The starting design was an 82-residue minibinder with four helices, modelled against a DUF7344 domain-containing protein from Natronolimnohabitans.

Target sequence: MTPPINLPEPTIVSESGLEATAAVMGLLAAQRRRALLRYLERVDGAATLSEVAEAIATETRRSDPAVISDHADAASRAVRDTRISLHHVHVPKLAEADAIDYDPETETLTLLERGRTLLERQAAVCGPIRE

Starting binder sequence: SKEIEKMLKEFREILKKVFSEEEADKIIKAVEKIFNIMKKKQSPSFKSSPEEDKEVLFMTFRLLLYERYGIEVLKEIEKYLN

Structure prediction before any mutation:
Amino acid sequence: MTPPINLPEPTIVSESGLEATAAVMGLLAAQRRRALLRYLERVDGAATLSEVAEAIATETRRSDPAVISDHADAASRAVRDTRISLHHVHVPKLAEADAIDYDPETETLTLLERGRTLLERQAAVCGPIRE
Amino acid sequence: SKEIEKMLKEFREILKKVFSEEEADKIIKAVEKIFNIMKKKQSPSFKSSPEEDKEVLFMTFRLLLYERYGIEVLKEIEKYLN
């Protein structure tokens, strides 16, 4: 096998670079955070928490054929459970990192420039398992 | 875990197809260090499964390659992963 591209010169991985990469991984590690960022990008950068929760819950059901069978009660509980998880865990973590803005009065999430940067990395390194 | 160690060994052998043995070792040590850092920072209220840990390790490997060497090197390495 020959290298198909020019290999860059070896780089020394600094401790601060390792911490920065770990921080990005911490934000991208959760499937729901990745789905949230993807959804906001699809809808031009802003959506309510309920809209995001519904989109993620719907995407999860479509991504797992074993749970395609659907009841209205089960669908409603899935959206509610997703919303709770987003509100208590994922939105705060993304907002703390300045990836999104959350306005509690309107319950609106807004994708910020750092969130768009995360999406670039996500697209490069994440599989389409949950797309 | 033993499965994580096995994955790291596999990644190392793949890296050696593109990088020197010395550089491959440095890359694997960095991947392992990043993985451990983010595991320490995980929320106690949201624990990952072993399958999620493997996925995260795989993503960490790909992210490090992307950050340090760019998308074309990552694509080249990925040919050996499949």

All structures and binding outcomes here were computed, not measured. Target residues are labelled as such, and all others belong to the binder.

Binder helices 2 and 3 made most of the interface. Ile34, Ile37 and Met38 lay along the target helix bearing Leu18, Ala22 and Met25, while Met59 and Leu63 bridged from that helix to the one bearing target Val125 and Cys126. Around this nonpolar centre, Lys33, Lys41, Glu55 and Glu67 formed salt bridges with target Glu15, Glu19, Arg34 and Arg121, respectively. Each variant was built from and compared with the reference, the best design so far, initially the starting design.

## Variant 1

The predicted outcome of A30L, I37L and E67D was weaker binding. Leu30 and Leu37 both settled against target Leu18, but position 37 gave up target Glu19 and Ala22. The shorter Asp67 kept the salt bridge, so the lost packing may have mattered more.

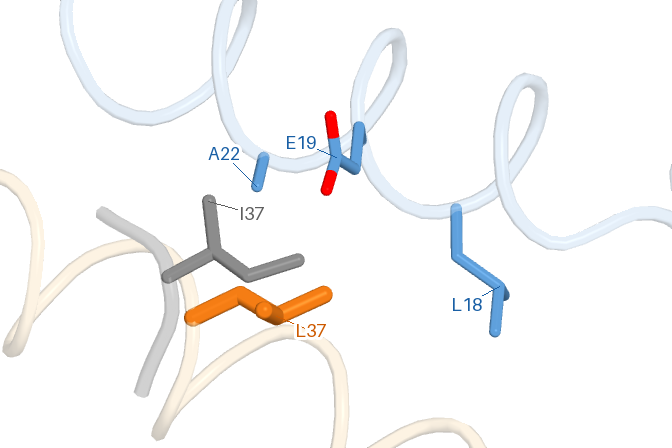
I37L with target Leu18, Glu19 and Ala22, showing the old side chain in gray, the new in orange and target residues in blue. These views use one predicted model apiece and draw its polar contacts as dashes; the text goes by what most predictions agree on, which may be fewer bonds.

## Variant 2

With L63F, Y69E and E76A, the variant was expected to bind more weakly than the reference. Phe63 lost target Val24, Glu69 lost the tyrosine's contact with target Pro8, and the binder shifted. A rigid ring may have fitted the centre less well than leucine.

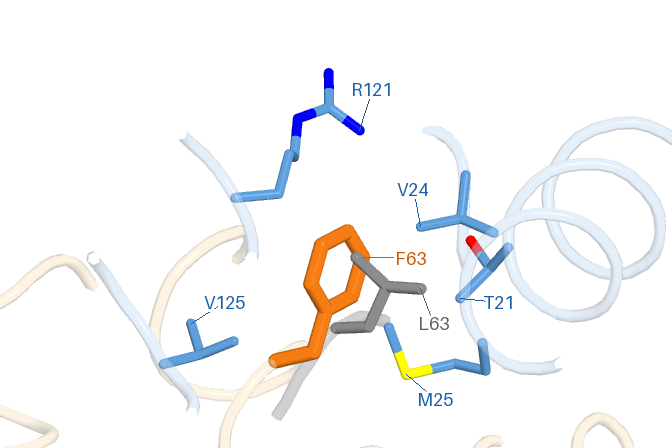
L63F with target Thr21, Val24, Met25, Arg121 and Val125.

## Variant 3

Built from the reference with A30L and M59L, this variant was the weaker predicted binder. Leu59 gained target Val125 but no longer reached target Leu28 or Arg34, and nearby Val56 and Thr60 lost their packing. Methionine's longer, unbranched chain probably suited this site better.

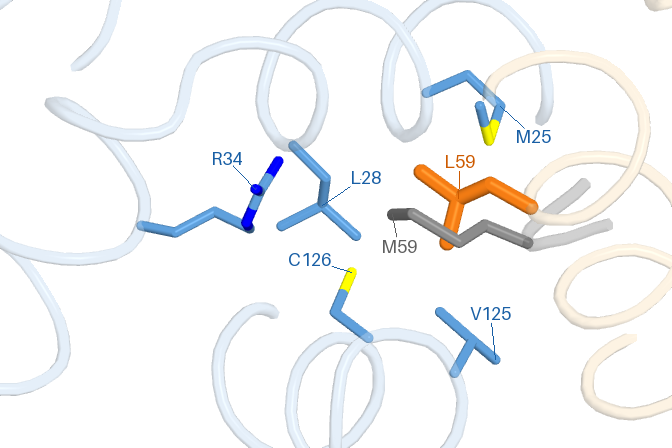
M59L with target Met25, Leu28, Arg34, Val125 and Cys126.

## Variant 4

For I34K, R62G and K79M, the computed binding outlook was strongly negative. Ile34 had rested against target Leu18, Thr21 and Ala22, and Arg62 had hydrogen-bonded to the backbone of target Val125. The variant could not be placed reliably, leaving only chemical inference: lysine brought charge to a largely nonpolar patch, and glycine may have destabilized helix 3.

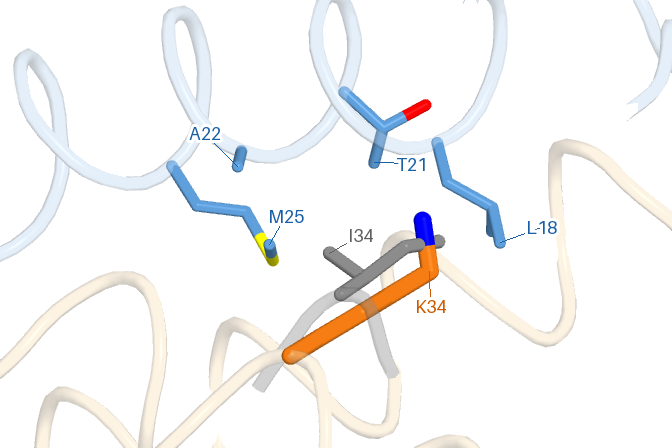
I34K with target Leu18, Thr21, Ala22 and Met25.

## Variant 5

Given V56M, R62H and E72T, binding was expected to fall short of the reference. Met56 still met target Ala29. His62 stayed against target Val125 but lacked arginine's hydrogen bond to its backbone, although this alone did not establish the cause.

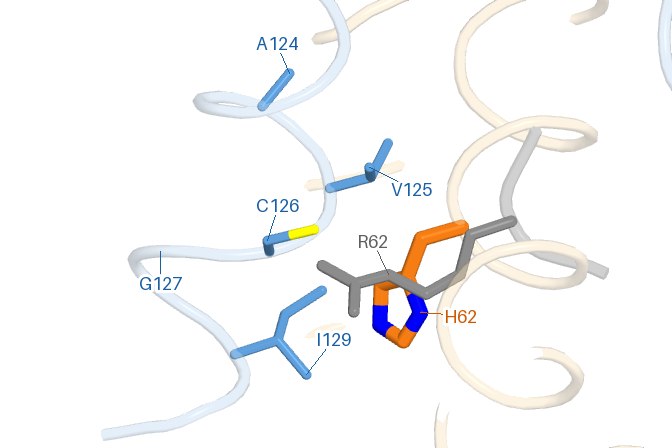
R62H with target Ala124, Val125, Cys126 and Gly127.

## Variant 6

The modelled outcome of E72Y, E76R and Y80K was no real change in binding. These helix 4 positions at most grazed the target, before or after, which probably explained their tolerance. Tyr69 lost target Pro8 at no evident cost.

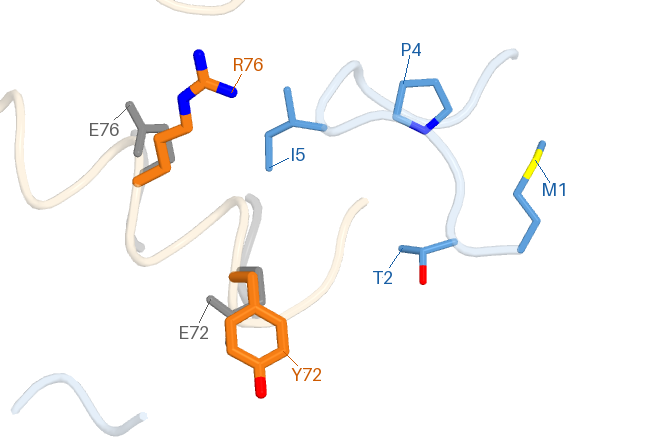
E76R and E72Y with target Met1, Thr2, Pro4 and Ile5.

## Variant 7

The K33M, K41I and L63Q variant was expected to bind far more weakly than the reference. The salt bridges to target Glu15 and Glu19 went with the lysines, and Glu67 lost its bridge too. Polar Gln63 dropped target Thr21, Val24 and Arg121, so both centre and rim appeared to suffer.

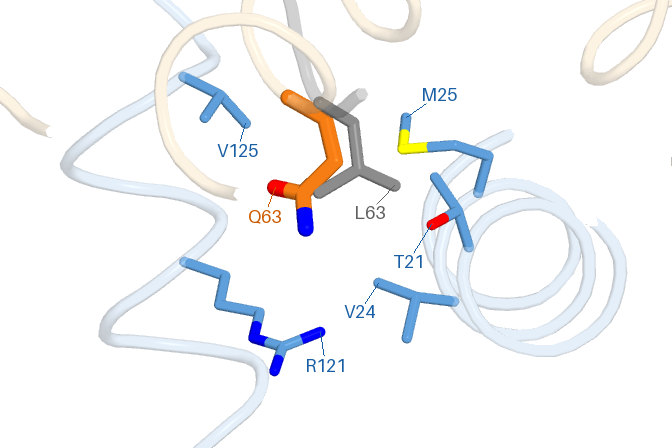
L63Q with target Thr21, Val24, Met25, Arg121 and Val125.

## Variant 8

Introducing L63Q and L74Y into the reference gave a weaker predicted binder. Gln63 again lost target Thr21 and Val24, and a new hydrogen bond from Tyr74 to the backbone of target Ala124 apparently did not compensate. The setback was smaller than in variant 7, perhaps because the salt bridges survived.

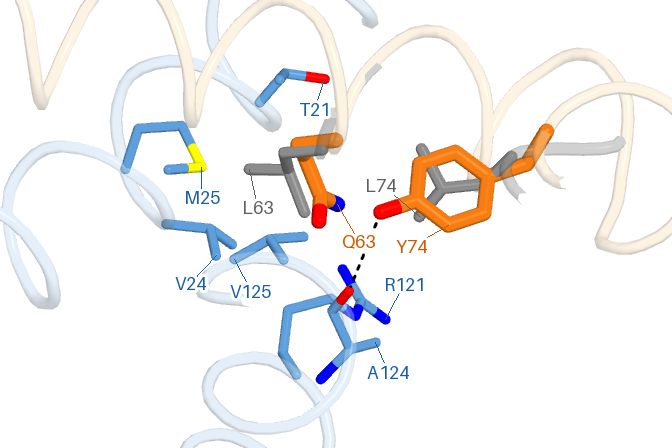
L63Q and L74Y with target Thr21, Val24, Met25, Ala124 and Val125.

## Variant 9

For M38Y and K41R, the computed binding outlook was positive. Where Met38 had touched only target Met25, Tyr38 also covered target Gly26 and Ala29, small residues that plausibly left room for a ring. Arg41 kept the salt bridge to target Glu19 and added a hydrogen bond to its backbone. Together these gains apparently outweighed the lost Val56 packing and contacts with target Arg34. Both substitutions were carried forward in the new reference.

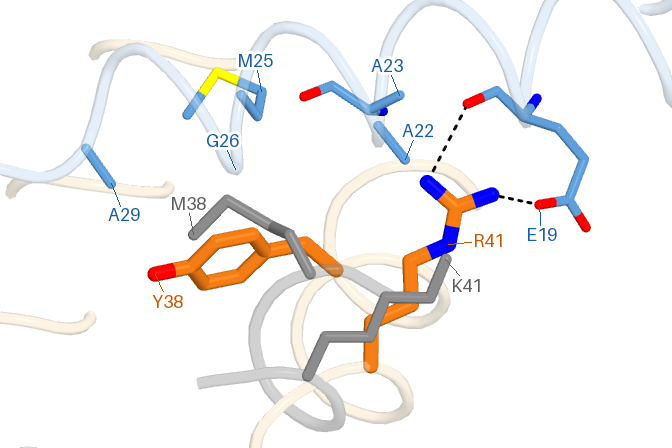
M38Y and K41R with target Glu19, Met25, Gly26 and Ala29.

## Variant 10

Given K26E and E67K, binding was expected to fall far short of the reference. There, Glu67 had paired with target Arg121 and hydrogen-bonded to target Thr21. Lys67 did neither, and the binder shifted, with Tyr38 losing target Met25 and Ala29. Position 26 made no lasting contact, so the charge reversal at 67 was the likelier cause.

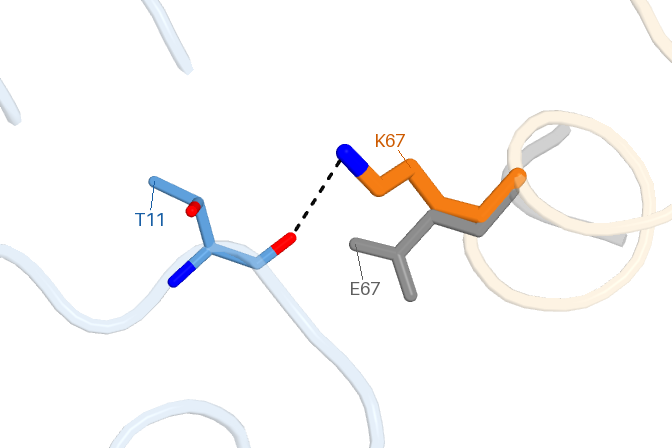
E67K with target Thr11, the old binder superimposed on the new pose.

## Variant 11

The predicted outcome of K26R, V56P and E67W was a large loss of binding. Trp67 lay against target Ala20, Thr21, Val24 and Arg121, but lacked glutamate's salt bridge and hydrogen bond. Broader packing may have been a poor replacement, and Pro56 may also have strained helix 3.

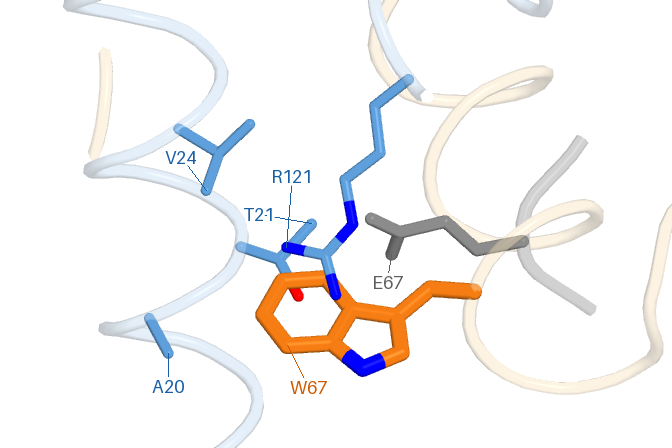
E67W with target Ala20, Thr21, Val24 and Arg121.

## Variant 12

With E23K, Y66A and K75V, the variant was expected to bind much more weakly than the reference. Tyr66 had covered target Arg121 and Ala124, and alanine reached neither. Tyr38 and Met59 also lost some packing. Positions 23 and 75 had little or no target contact, making the missing ring the leading explanation.

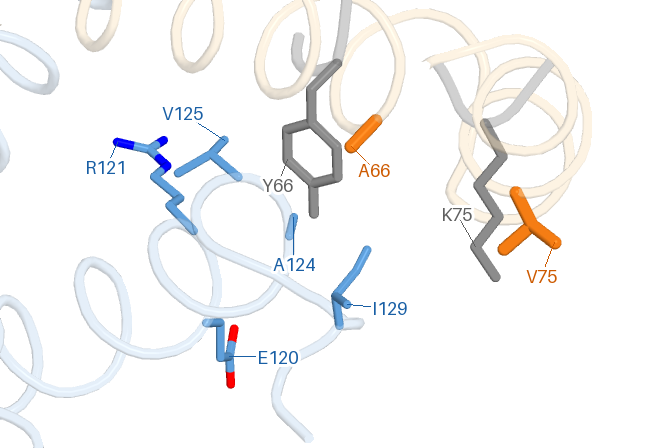
Y66A and K75V with target Glu120, Arg121, Ala124 and Val125.

## Variant 13

Built from the reference with I34L, M59Q and L63R, this variant was by far the weaker predicted binder. No reliable arrangement of the complex emerged. Met59 and Leu63 had both pressed against target Met25 and its nonpolar neighbours, where burying an amide and a charge would probably be costly.

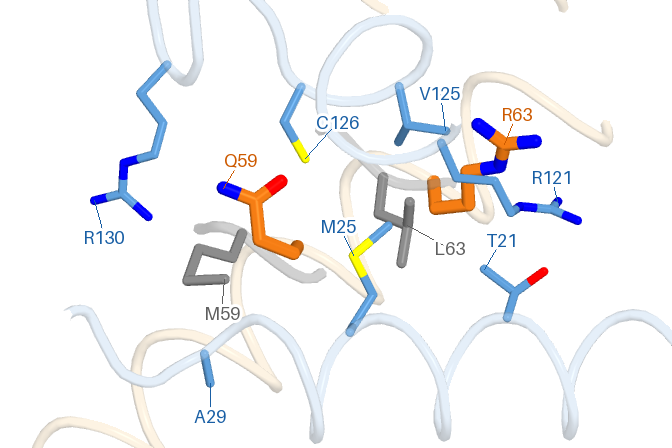
L63R and M59Q with target Thr21, Met25, Arg121, Val125 and Cys126.

## Variant 14

For E23Q, F58L and R62K, the modelled binding outlook was positive. Lys62 stayed against target Val125 but lost arginine's hydrogen bonds to the target backbone, and neither Gln23 nor Leu58 made a lasting contact. Thr60 regained target Met25, but otherwise the contacts did not explain the gain. This variant became the reference.

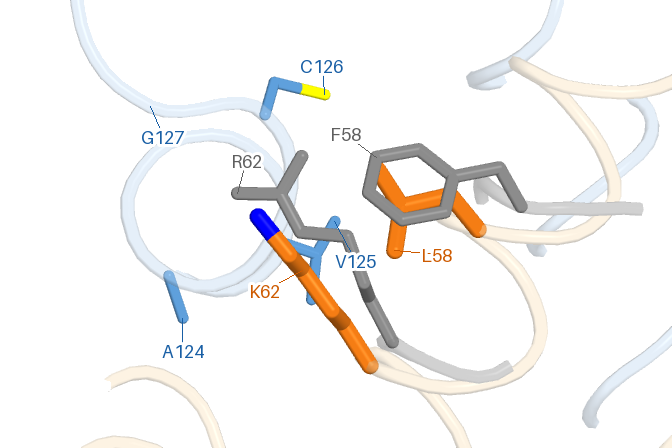
R62K and F58L with target Ala124, Val125, Cys126 and Gly127.

## Variant 15

Given M59I and E72Y, the variant was expected to trail the reference in binding. Ile59 kept target Met25 and Cys126 but lost target Leu28, as Leu59 had earlier. With position 72 away from the interface, this again suggested that methionine's reach mattered.

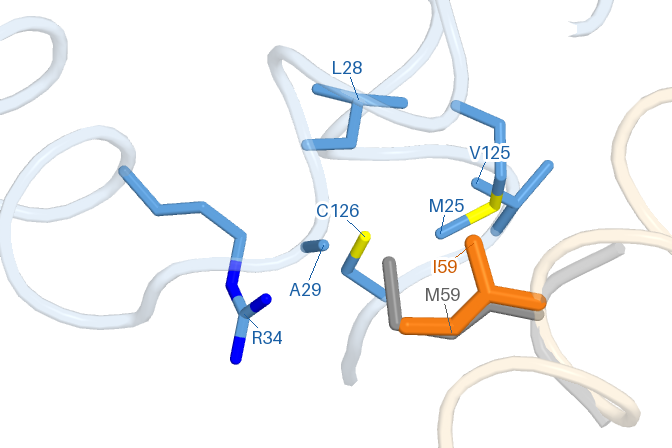
M59I with target Met25, Leu28 and Cys126.

## Variant 16

The computed outcome of V56F, I71D and E76K was weaker binding. Val56 had only brushed the surface, whereas Phe56 spread over target Ala22, Met25, Gly26 and Ala29. The binder shifted and Tyr38 lost target Met25 and Ala29, suggesting that the two rings competed for one patch.

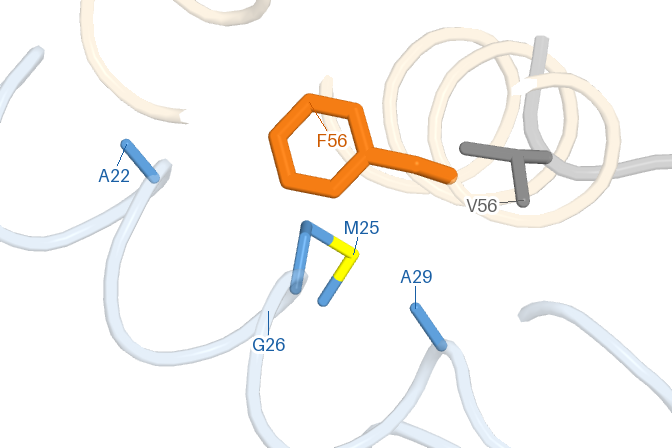
V56F with target Ala22, Met25, Gly26 and Ala29.

## Variant 17

The L74K and E76D variant was expected to bind less tightly than the reference. Lys74 kept leucine's contact with target Ala124 and added a hydrogen bond to its backbone. However, Tyr38 lost target Met25 and Glu67 lost its bond to target Thr21, so a peripheral gain may have come at the centre's expense.

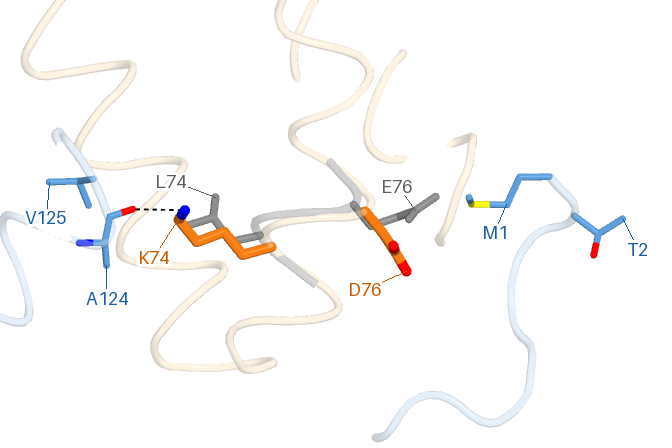
L74K and E76D with target Met1, Thr2, Ala124 and Val125.

## Variant 18

Introducing L63F, L64F and E76D into the reference gave a weaker predicted binder. Phe64 gained target Val13, but Phe63 lost target Thr21, and Tyr66, Glu67 and Leu74 each gave up contact. As in variant 2, a ring at 63 may have been too bulky.

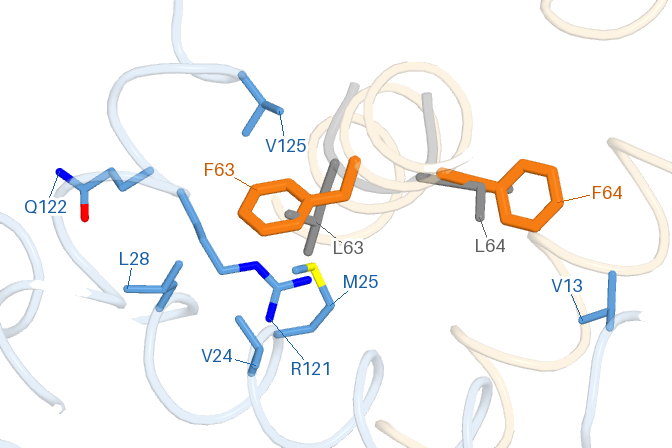
L63F and L64F with target Val13, Val24, Met25, Arg121 and Val125.

## Variant 19

For I4L, V56L and L74V, the computed binding outlook was neutral. Leu56 sat more fully against target Met25 and Ala29, while the shorter Val74 drew back from target Ala124. These changes may have cancelled, and none was carried forward.

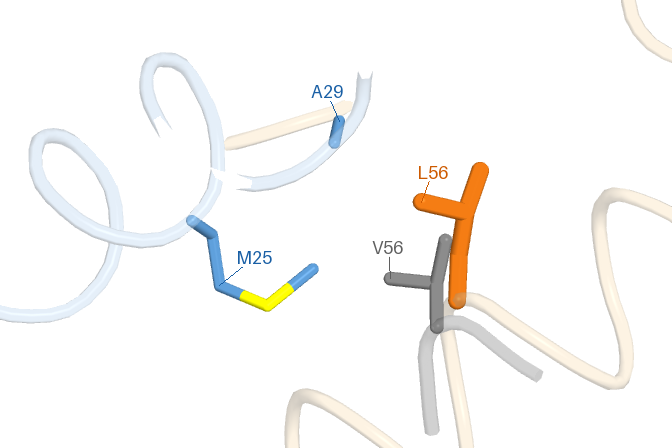
V56L with target Met25 and Ala29.

## The final design

The best design was variant 14, which differed from the start by E23Q, M38Y, K41R, F58L and R62K and was predicted to bind far better.

Final binder sequence: SKEIEKMLKEFREILKKVFSEEQADKIIKAVEKIFNIYKKRQSPSFKSSPEEDKEVLLMTFKLLLYERYGIEVLKEIEKYLN

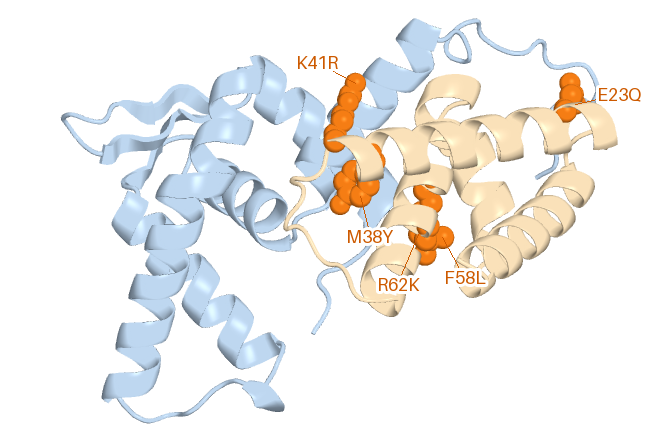
The final complex, with the target in pale blue, the binder in pale orange and side chains that differ from the start as orange spheres.

The predictions favored a closely fitted nonpolar centre around target Met25: leucine at 63, a long, flexible methionine at 59, and tyrosine at 38 over target Gly26 and Ala29. Ile34 and Ile37 extended this surface toward target Leu18 and Ala22. At the rim, they favored glutamate at 67 for target Arg121 and Thr21, an aromatic ring at 66, and arginine at 41 facing target Glu19. Lys62 and Leu74 covered target Val125 and Ala124.

Because substitutions always came in groups, each preference remained an inference. Taken together, the predictions argued against polar or charged residues in the centre, branched replacements at 59, phenylalanine at 56 or 63, removing the negative charge at 67, and glycine or proline in helix 3. They also cautioned against adding a contact that displaced the packing already around target Met25.